Single mutations in a nanobody designed against 5-formyltetrahydrofolate cyclo-ligase

The target was 5-formyltetrahydrofolate cyclo-ligase from Alphaproteobacteria, an enzyme of folate metabolism. The site lay mainly along a helix near its N-terminus, together with a short helix and loop from much later in the chain.

Target sequence: MSPDDDKARVRSEARAARRAAFKAIGAASASAIAEHAMQSLGSVNGLVVAGYRASNSEVDVGLLMTALADAGATLALPVVTGANQPLIFRTWCDGDELVEGAYGIDEPCVGSLEVRPDIVLVPLLAFDAGGHRLGQGGGFYDRTLDQLRTQGNVTAVGIGFASQELDAIPHADHDQCLDAVVTEDAMIRFESINGGKT

Starting nanobody sequence: QVQLVESGGGLVQAGGSLRLSCAASGSTSSIVFRGWYRQAPGKQRDFLAVIDTDGIADYADSVKGRFTISRDNAKNTAYLQMNSLKVEDTAVYYCAANRIGRGFKTYWGQGTQVTVSS

A model of the two together, with the target as the first chain:
């Protein structure tokens, strides 16, 4: 069985599990995740933090993003520029108007400034103890983290439910690892992995 | 503890249909999704389909359009409707139930043989 077939299977199982967790504990988890992240990230004053607009059964990071802004971070959201392109990020303040982008995801208006994030909050279907992450399969965050890490330091923080941790995530050499994940139980930091750049 | 019992296996001609059932008993309130898998001799167990408590299903590409997973929550039973069966579908079929926890805590049935003759 090829790695791509393994990923497709794990995605199907992981989507079902994430929907179940979202239904059972989604609202309570959002508050706990914000608390754990704020306790563990250190000072974010003057940093750019890219969040995301939760869709489907993704964890809602709205409370966390509000807390980050209150602590002095500049918020940003991703914008899709093309199917095989890294995401770009544009500034966004809580309450700013969003527009539906080409991939059905709410994005900041064109007048918002393009910025480079110091921290990227990453949605996921699954993760493992090695910092591997499974996404929906479009490869956007892998390409984006590869580009950002080539240009300088960035911290990738996965956001998920504790039940999304698996024993092993199928992965390839080009897949980008997370630096940490935050769940309703805790923030988990991963060892540095020499799969990106040094 | 959860116990799973498959039924509905047997011999069927290529092009035919079978419906598998998987009854769950025991501590079933924590089960968040049900799945079907199969294992042919000398091969690894293959994923076929999964269904969550809301009835949302996902399928392996190899069985999309031919197999349908469903569930009856009142009977604690999951089903696999298999149509347009091929000789390659010959395997032992297993149902699974998963509960919330770190990773997937999976309970397995004993398996039921499906044999598709040409």
């Amino acid at each position: 069985m090829s790695p791509d077939d393994d990923k497709a299977r794990v995605r199907s199982e992981a989507r079902a599990a994430r929907r179940a967790a979202f239904k059972a504990i989604g609202a309570a988890s959002a508050s706990a995740i914000a608390e754990h992240a704020m306790q563990s990230l250190g000072s974010v004053n003057g940093l750019v933090v890219a969040g995301y607009r939760a869709s489907n059964s993704e964890v809602d990071v709205g409370l966390l993003m509000t807390a980050l802004a209150d602590a002095g971070a500049t918020l940003a959201l991703p914008v899709v520029t093309g199917a095989n392109q890294p995401l770009i990020f544009r500034t966004w303040c809580d309450g700013d108007e969003l527009v539906e982008g080409a991939y059905g995801i709410d994005e900041p208006c064109v007048g918002s400034l393009e910025v480079r994030p110091d921290i990227v909050l990453v949605p996921l279907l699954a993760f493992d103890a090695g910092g591997h992450r499974l996404g929906q399969g479009g490869g956007f965050y892998d390409r984006t983290l590869d580009q950002l890490r080539t240009q300088g330091n960035v911290t990738a923080v996965g956001i998920g439910f504790a039940s999304q941790e698996l024993d092993a995530i199928p992965h390839a050499d080009h897949d980008q690892c997370l630096d940490a994940v935050v769940t309703e139980d805790a923030m988990i930091r991963f060892e540095s992995i020499n799969g990106g750049k040094t | 503890q959860v116990q799973l019992v498959e039924s509905g296996g047997g011999l069927v001609q290529a092009g035919g249909s079978l419906r598998l059932s998987c009854a769950a008993s025991g501590s079933t309130s924590s089960i968040v999704f049900r799945g079907w898998y199969r294992q042919a001799p000398g091969k690894q167990r293959d994923f076929l389909a999964v269904i969550d408590t809301d009835g949302i299903a996902d399928y392996a590409d190899s069985v999309k359009g031919r197999f349908t997973i469903s569930r009856d929550n009142a009977k604690n039973t999951a089903y696999l409707q298999m149509n347009s069966l091929k000789v390659e579908d010959t395997a032992v079929y297993y149902c699974a139930a998963n509960r919330i926890g770190r990773g997937f805590k999976t309970y397995w049935g004993q398996g039921t043989q499906v044999t598709v003759s040409s």

Residues are numbered sequentially along each chain, not by an antibody scheme. Nothing was measured: every structure and every effect on binding came from computational prediction.

In the starting model, the target helix presented Ala16, Ala17 and Ala20 to nanobody Val32 and Phe33 in CDR1, the first of the three binding loops. Its Arg15, Arg19 and Lys23 formed salt bridges with CDR2 Asp58, Asp52 and Asp54, respectively, while CDR3 reached target Glu165 and Leu166. Each variant carried one nanobody mutation and was compared with the parent, the best design at that point.

Changing aspartate 58 to glutamate in CDR2 seemed to diminish predicted affinity. Asp58 had rested against target Ser12 and formed a salt bridge with Arg15. Glutamate kept the charge and added one methylene group, but the variant could not be placed reliably on the target, so there were no new contacts to explain the decline. The mutation was not kept.

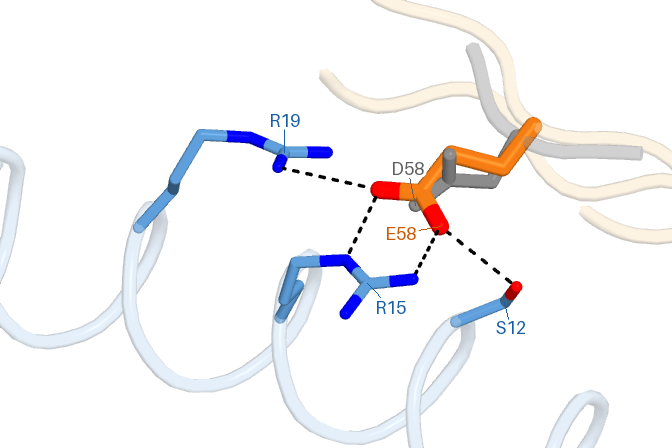
Aspartate 58 to glutamate near target Ser12, Arg15 and Arg19, with the old side chain in gray, the new one in orange and target residues in blue. Each close-up shows one of several predicted models, with close polar atoms joined by dashes; some don't hold up in repeat predictions, and the text doesn't count them.

For threonine 53 to tyrosine, also in CDR2, predicted affinity was severely compromised. Thr53 had only grazed target Lys23, and the variant had no dependable binding mode. The large ring may have disturbed the loop between Asp52 and Asp54, both of which held salt bridges. Threonine stayed.

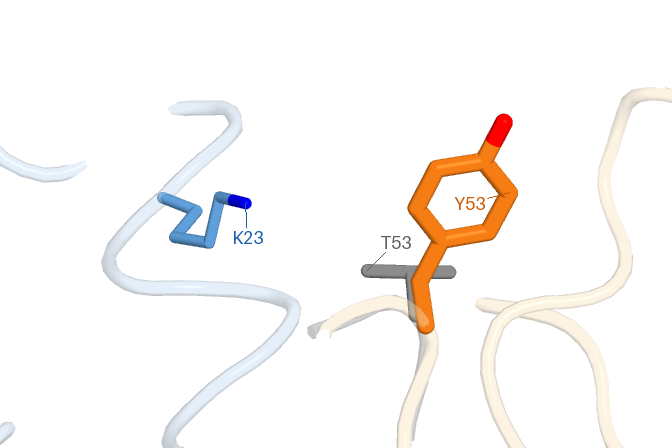
Threonine 53 to tyrosine beside target Lys23.

With glycine 101 to aspartate in CDR3, modelled binding came out far weaker than for the parent. Gly101 had made marginal contact with target Ser163, and the variant's position on the target was uncertain. Glycine allows backbone angles that other residues disfavor, so the loop may have needed that freedom. An added negative charge in the region of target Glu165 was another possible cause. Glycine was retained.

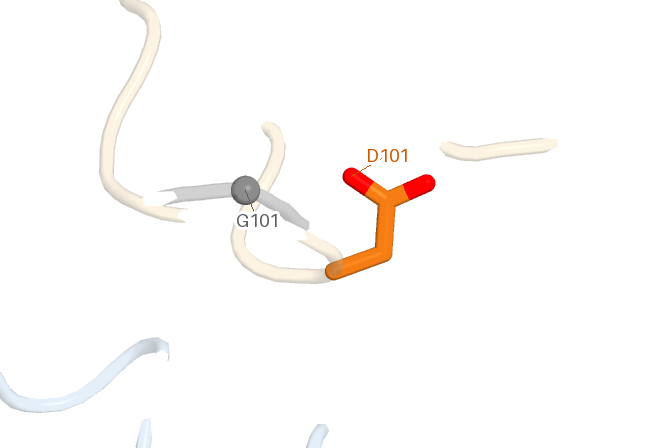
Glycine 101 to aspartate, with the variant laid onto the parent's pose and no target residue close enough to be drawn.

Replacing isoleucine 56 with serine in CDR2 appeared to reduce predicted affinity sharply. Ile56 had lain against target Arg19, the salt-bridge partner of nanobody Asp52, and no reliable complex emerged for the variant. An arginine offers a hydrocarbon stalk as well as a charged tip, and a small polar serine probably could not cover that stalk as isoleucine did. The parent was unchanged.

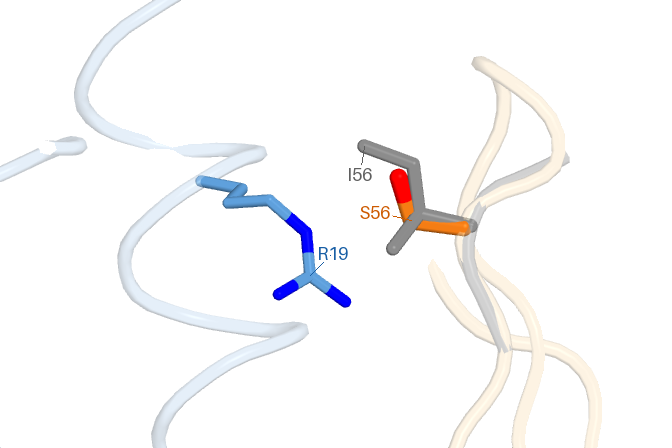
Isoleucine 56 to serine beside target Arg19, with the variant laid onto the parent's pose.

Computed affinity for phenylalanine 104 to tyrosine in CDR3 was heavily impaired. Phe104 had nestled among target Glu13, Ala14, Ala17 and Leu166, bridging the two parts of the site. Tyrosine added only a hydroxyl group, yet the model gave no trustworthy placement. This largely nonpolar patch may have offered the hydroxyl neither room nor a hydrogen-bond partner. The variant was discarded.

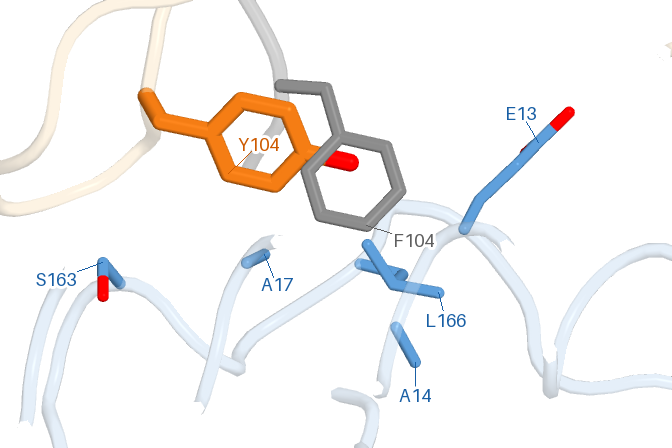
Phenylalanine 104 to tyrosine among target Glu13, Ala14, Ala17, Ser163 and Leu166.

With arginine 102 to phenylalanine in CDR3, predicted binding fell far below that of the parent. Arg102 had only brushed target Glu165, and the variant's binding mode was unresolved. So light a contact did not readily explain the loss, although a positive side chain plausibly suited this acidic neighbor better than a hydrophobic ring. Arginine remained.

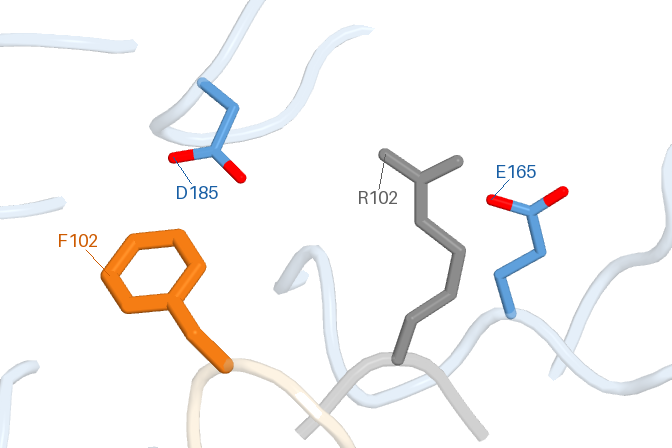
Arginine 102 to phenylalanine near target Glu165 and Asp185, with the variant laid onto the parent's pose.

Changing aspartate 54 to glutamate in CDR2 seemed to leave predicted affinity intact. Like Asp54, Glu54 leaned on target Lys23 and formed a salt bridge with it, and nanobody Asp52 gained contact with target Ala16. The flexible lysine could presumably reach a carboxylate at either length. With no clear gain, the mutation was not carried forward.

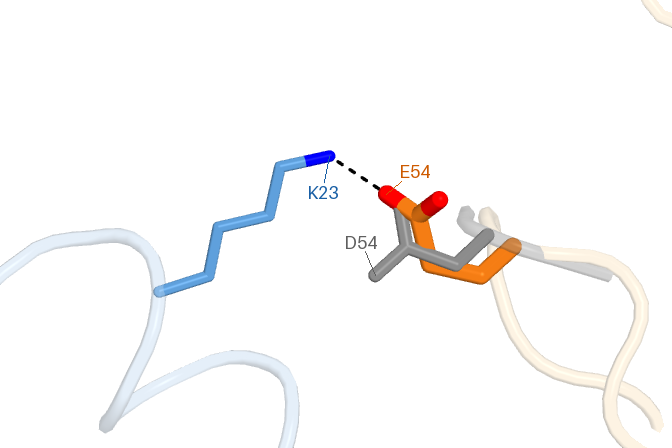
Aspartate 54 to glutamate beside target Lys23.

For isoleucine 100 to leucine in CDR3, predicted affinity was greatly improved. Ile100 had scarcely reached target Ala24, whereas Leu100 settled against Ala20, Ala21 and Ser163. The two side chains have the same size, but leucine branches one carbon farther from the backbone. That shape probably let it lie closely over the helix, whose small alanines left an accessible nonpolar surface, while also reaching the other part of the site. This variant became the parent.

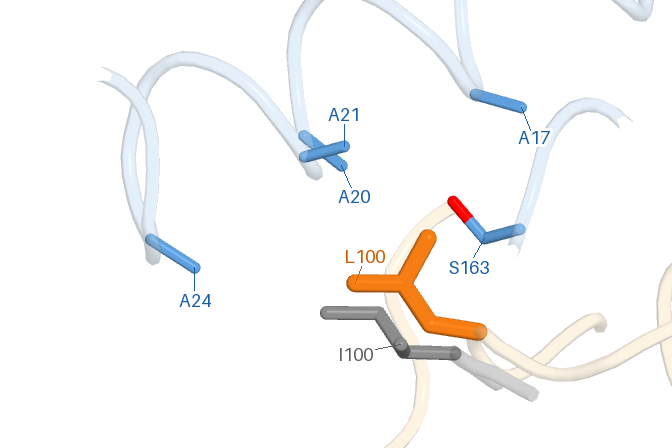
Isoleucine 100 to leucine near target Ala17, Ala20, Ala21, Ala24 and Ser163.

With phenylalanine 104 to arginine, modelled binding came out much weaker than for the new parent. The ring had contacted target Glu13, Ala14, Ala17 and Leu166, and without it the nanobody could not be positioned with confidence. Arginine might in principle have paired with Glu13, but it brought a charge to mostly nonpolar surroundings. Together with the tyrosine variant, this suggested that the patch disfavored polar groups. Phe104 was kept.

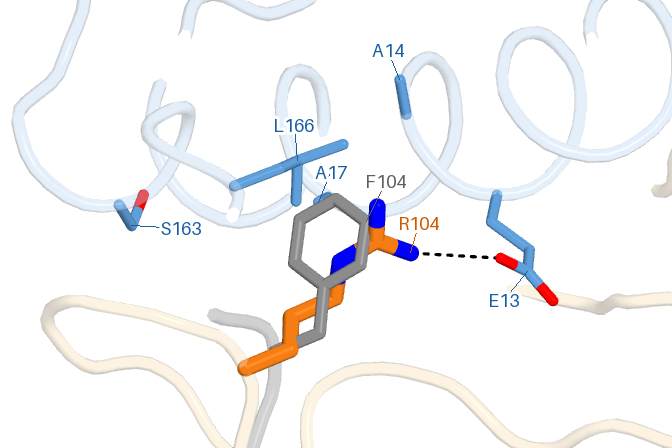
Phenylalanine 104 to arginine among target Glu13, Ala14, Ala17, Ser163 and Leu166.

Changing valine 32 to alanine in CDR1 appeared to enhance predicted affinity. Val32 had pressed against target Ala20, which Ala32 only skimmed. Elsewhere, nanobody Gly101 and Gly103 gained backbone-to-backbone hydrogen bonds with target Ser163 and Ala162, respectively, while Phe104 lost contact with target Glu13. Since Leu100 now also lay on Ala20, the smaller side chain may have relieved crowding and let CDR3 settle against the target backbone. The variant, carrying both Ala32 and Leu100, became the parent.

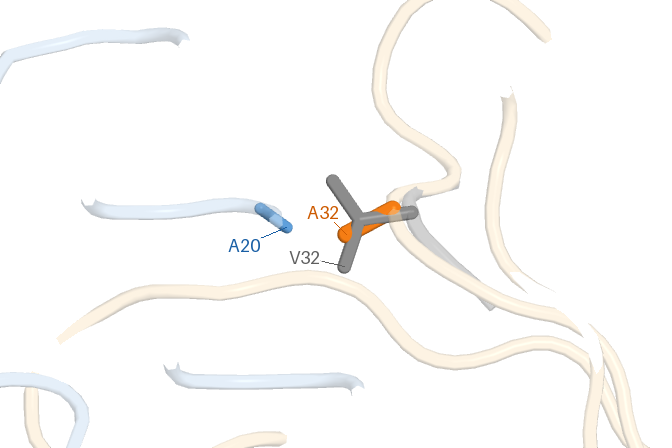
Valine 32 to alanine beside target Ala20.

Aspartate 58 to glutamate was then tested in this parent, and computed affinity was essentially unaltered. Glu58 kept the contact with target Ser12 and the salt bridge with Arg15. It also hydrogen-bonded to Ser12, lay along Arg15 and reached Arg19 for a further salt bridge. However, nanobody Gly103 lost its backbone hydrogen bond with target Glu165, which may have offset those gains. The same mutation had lowered predicted affinity in the starting design, so its effect apparently depended on the rest of the interface. Asp58 was retained.

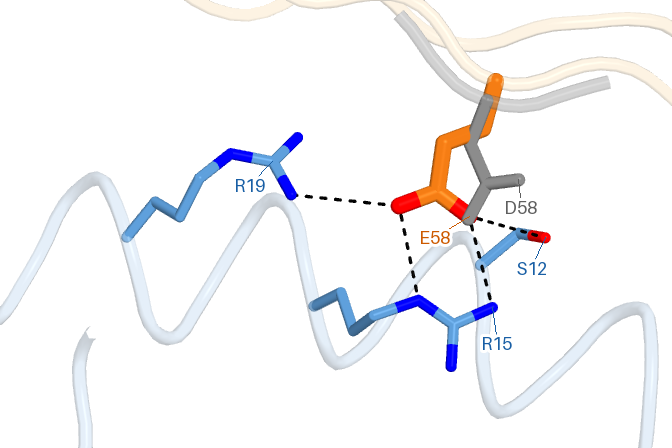
Aspartate 58 to glutamate near target Ser12, Arg15 and Arg19.

With asparagine 98 to phenylalanine in CDR3, predicted binding was about equal to that of the parent. Asn98 had made no consistent contact with the target. Phe98 just reached target Glu13, and nanobody Phe33 gained contact with the same residue. A ring glancing off a charged side chain probably buried too little nonpolar surface to matter. The mutation was not adopted.

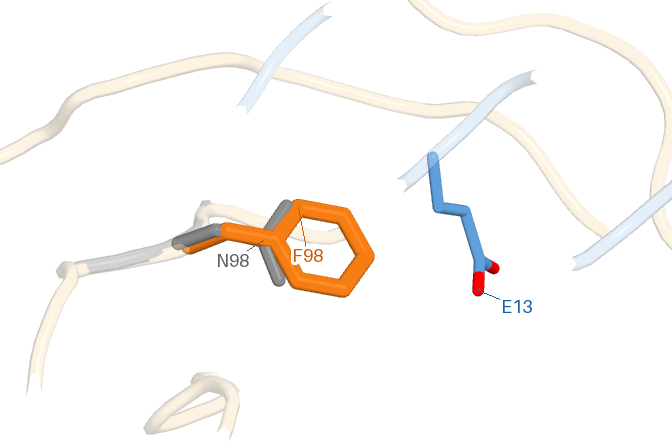
Asparagine 98 to phenylalanine near target Glu13.

Replacing aspartate 54 with tyrosine seemed to lower predicted affinity. Tyr54 lay against target Arg19 and Lys23 but could not reproduce the salt bridge with the lysine. Nanobody Asp52 gained close contact with target Ala16 and Arg19, while Gly103 lost its backbone hydrogen bond with target Ala162. The extra packing apparently did not make up for the lost polar interactions, and the parent stood.

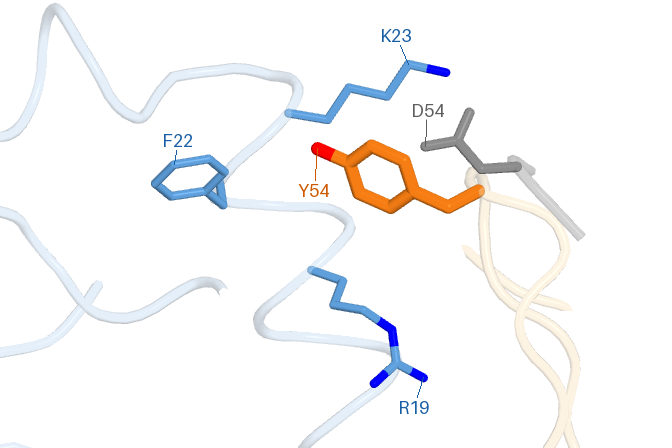
Aspartate 54 to tyrosine near target Arg19, Phe22 and Lys23.

Modelled affinity for aspartate 54 to glycine was reduced. Removing the side chain eliminated both the packing and the salt bridge with target Lys23, leaving no stable target contact at this position. Nanobody Gly101 also lost its backbone hydrogen bond with target Ser163. As with tyrosine, loss of the charge pair coincided with a lost CDR3 bond, suggesting that it helped steady the whole interface. Glycine was rejected.

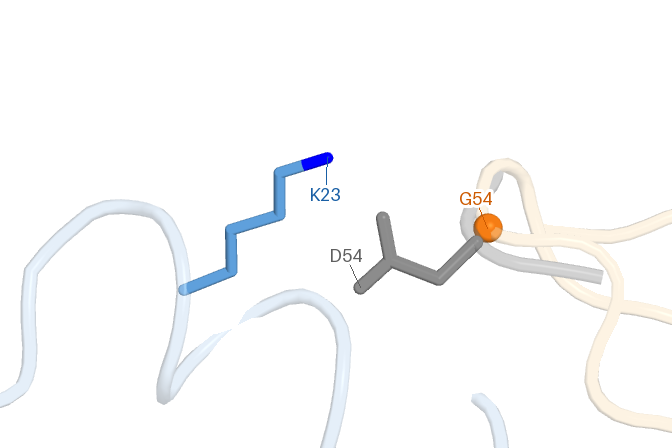
Aspartate 54 to glycine beside target Lys23.

With aspartate 54 to arginine, predicted binding came out far weaker than for the parent. The mutation replaced the acidic partner of target Lys23 with a positive side chain, and no credible complex was obtained. Repulsion from target Lys23 and Arg19 was a likely cause. It fitted the pattern in the predictions at this position, where another acid was tolerated, neutral residues did worse and the opposite charge did worst. Asp54 remained.

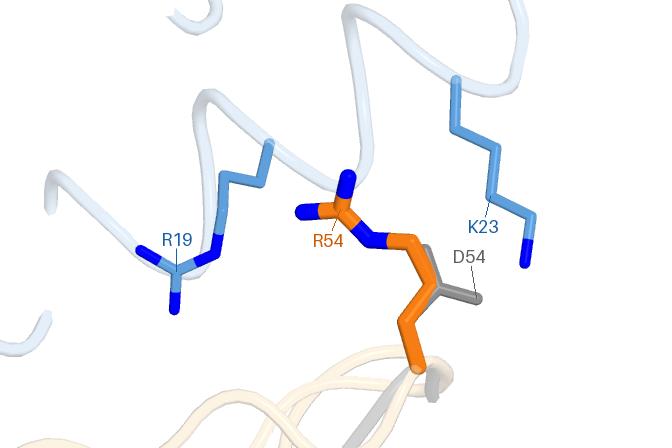
Aspartate 54 to arginine near target Arg19 and Lys23, with the variant laid onto the parent's pose.

The best design overall combined isoleucine 100 to leucine with valine 32 to alanine. It was predicted to bind far better than the starting nanobody, and its interface was modelled with confidence.

Final nanobody sequence: QVQLVESGGGLVQAGGSLRLSCAASGSTSSIAFRGWYRQAPGKQRDFLAVIDTDGIADYADSVKGRFTISRDNAKNTAYLQMNSLKVEDTAVYYCAANRLGRGFKTYWGQGTQVTVSS

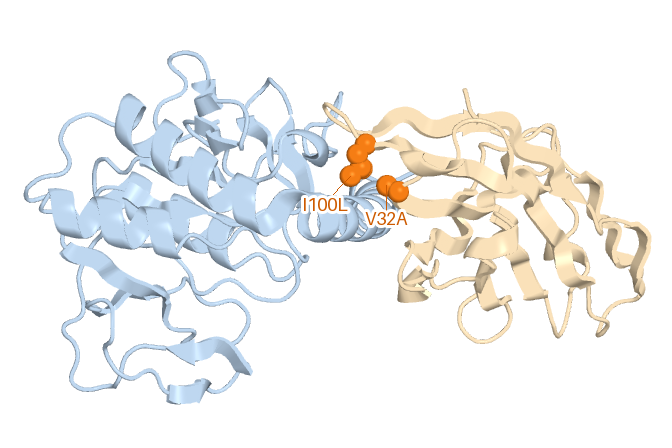
The whole final complex, with the target in pale blue, the nanobody in pale orange and the side chains that differ from the start as orange spheres.

Against the basic edge of the target helix, the predictions favored acidic side chains: Asp58 for target Arg15, Asp52 for Arg19 and aspartate or glutamate at position 54 for Lys23, with hydrophobic Ile56 alongside Arg19. Against the alanine-rich face, they favored closely fitting nonpolar residues. These were Leu100 over target Ala17, Ala20, Ala21 and Ser163, Phe104 between Ala17 and Leu166, and a small alanine at position 32. In CDR3, Gly101 and Gly103 supplied backbone hydrogen bonds to target Ala162, Ser163 and Glu165, and Arg102 formed a salt bridge with Glu165 in the final model.

Other nanobody residues contributed contacts but, like Asp52 and Gly103, were never varied. Phe33 lay on target Ala16 and Ala17. Framework Tyr37 hydrogen-bonded to target Glu13, framework Phe47 met Arg9 and Ser12, and CDR2 Val50 also met Ser12.

The predictions disfavored a neutral or especially a positive residue at nanobody position 54, polar groups at 56 and 104, aromatic rings at 53 and 102, and aspartate in place of Gly101. Overall, they favored keeping the charge pairs and refining the shape of the nonpolar side chains that faced the target's alanines.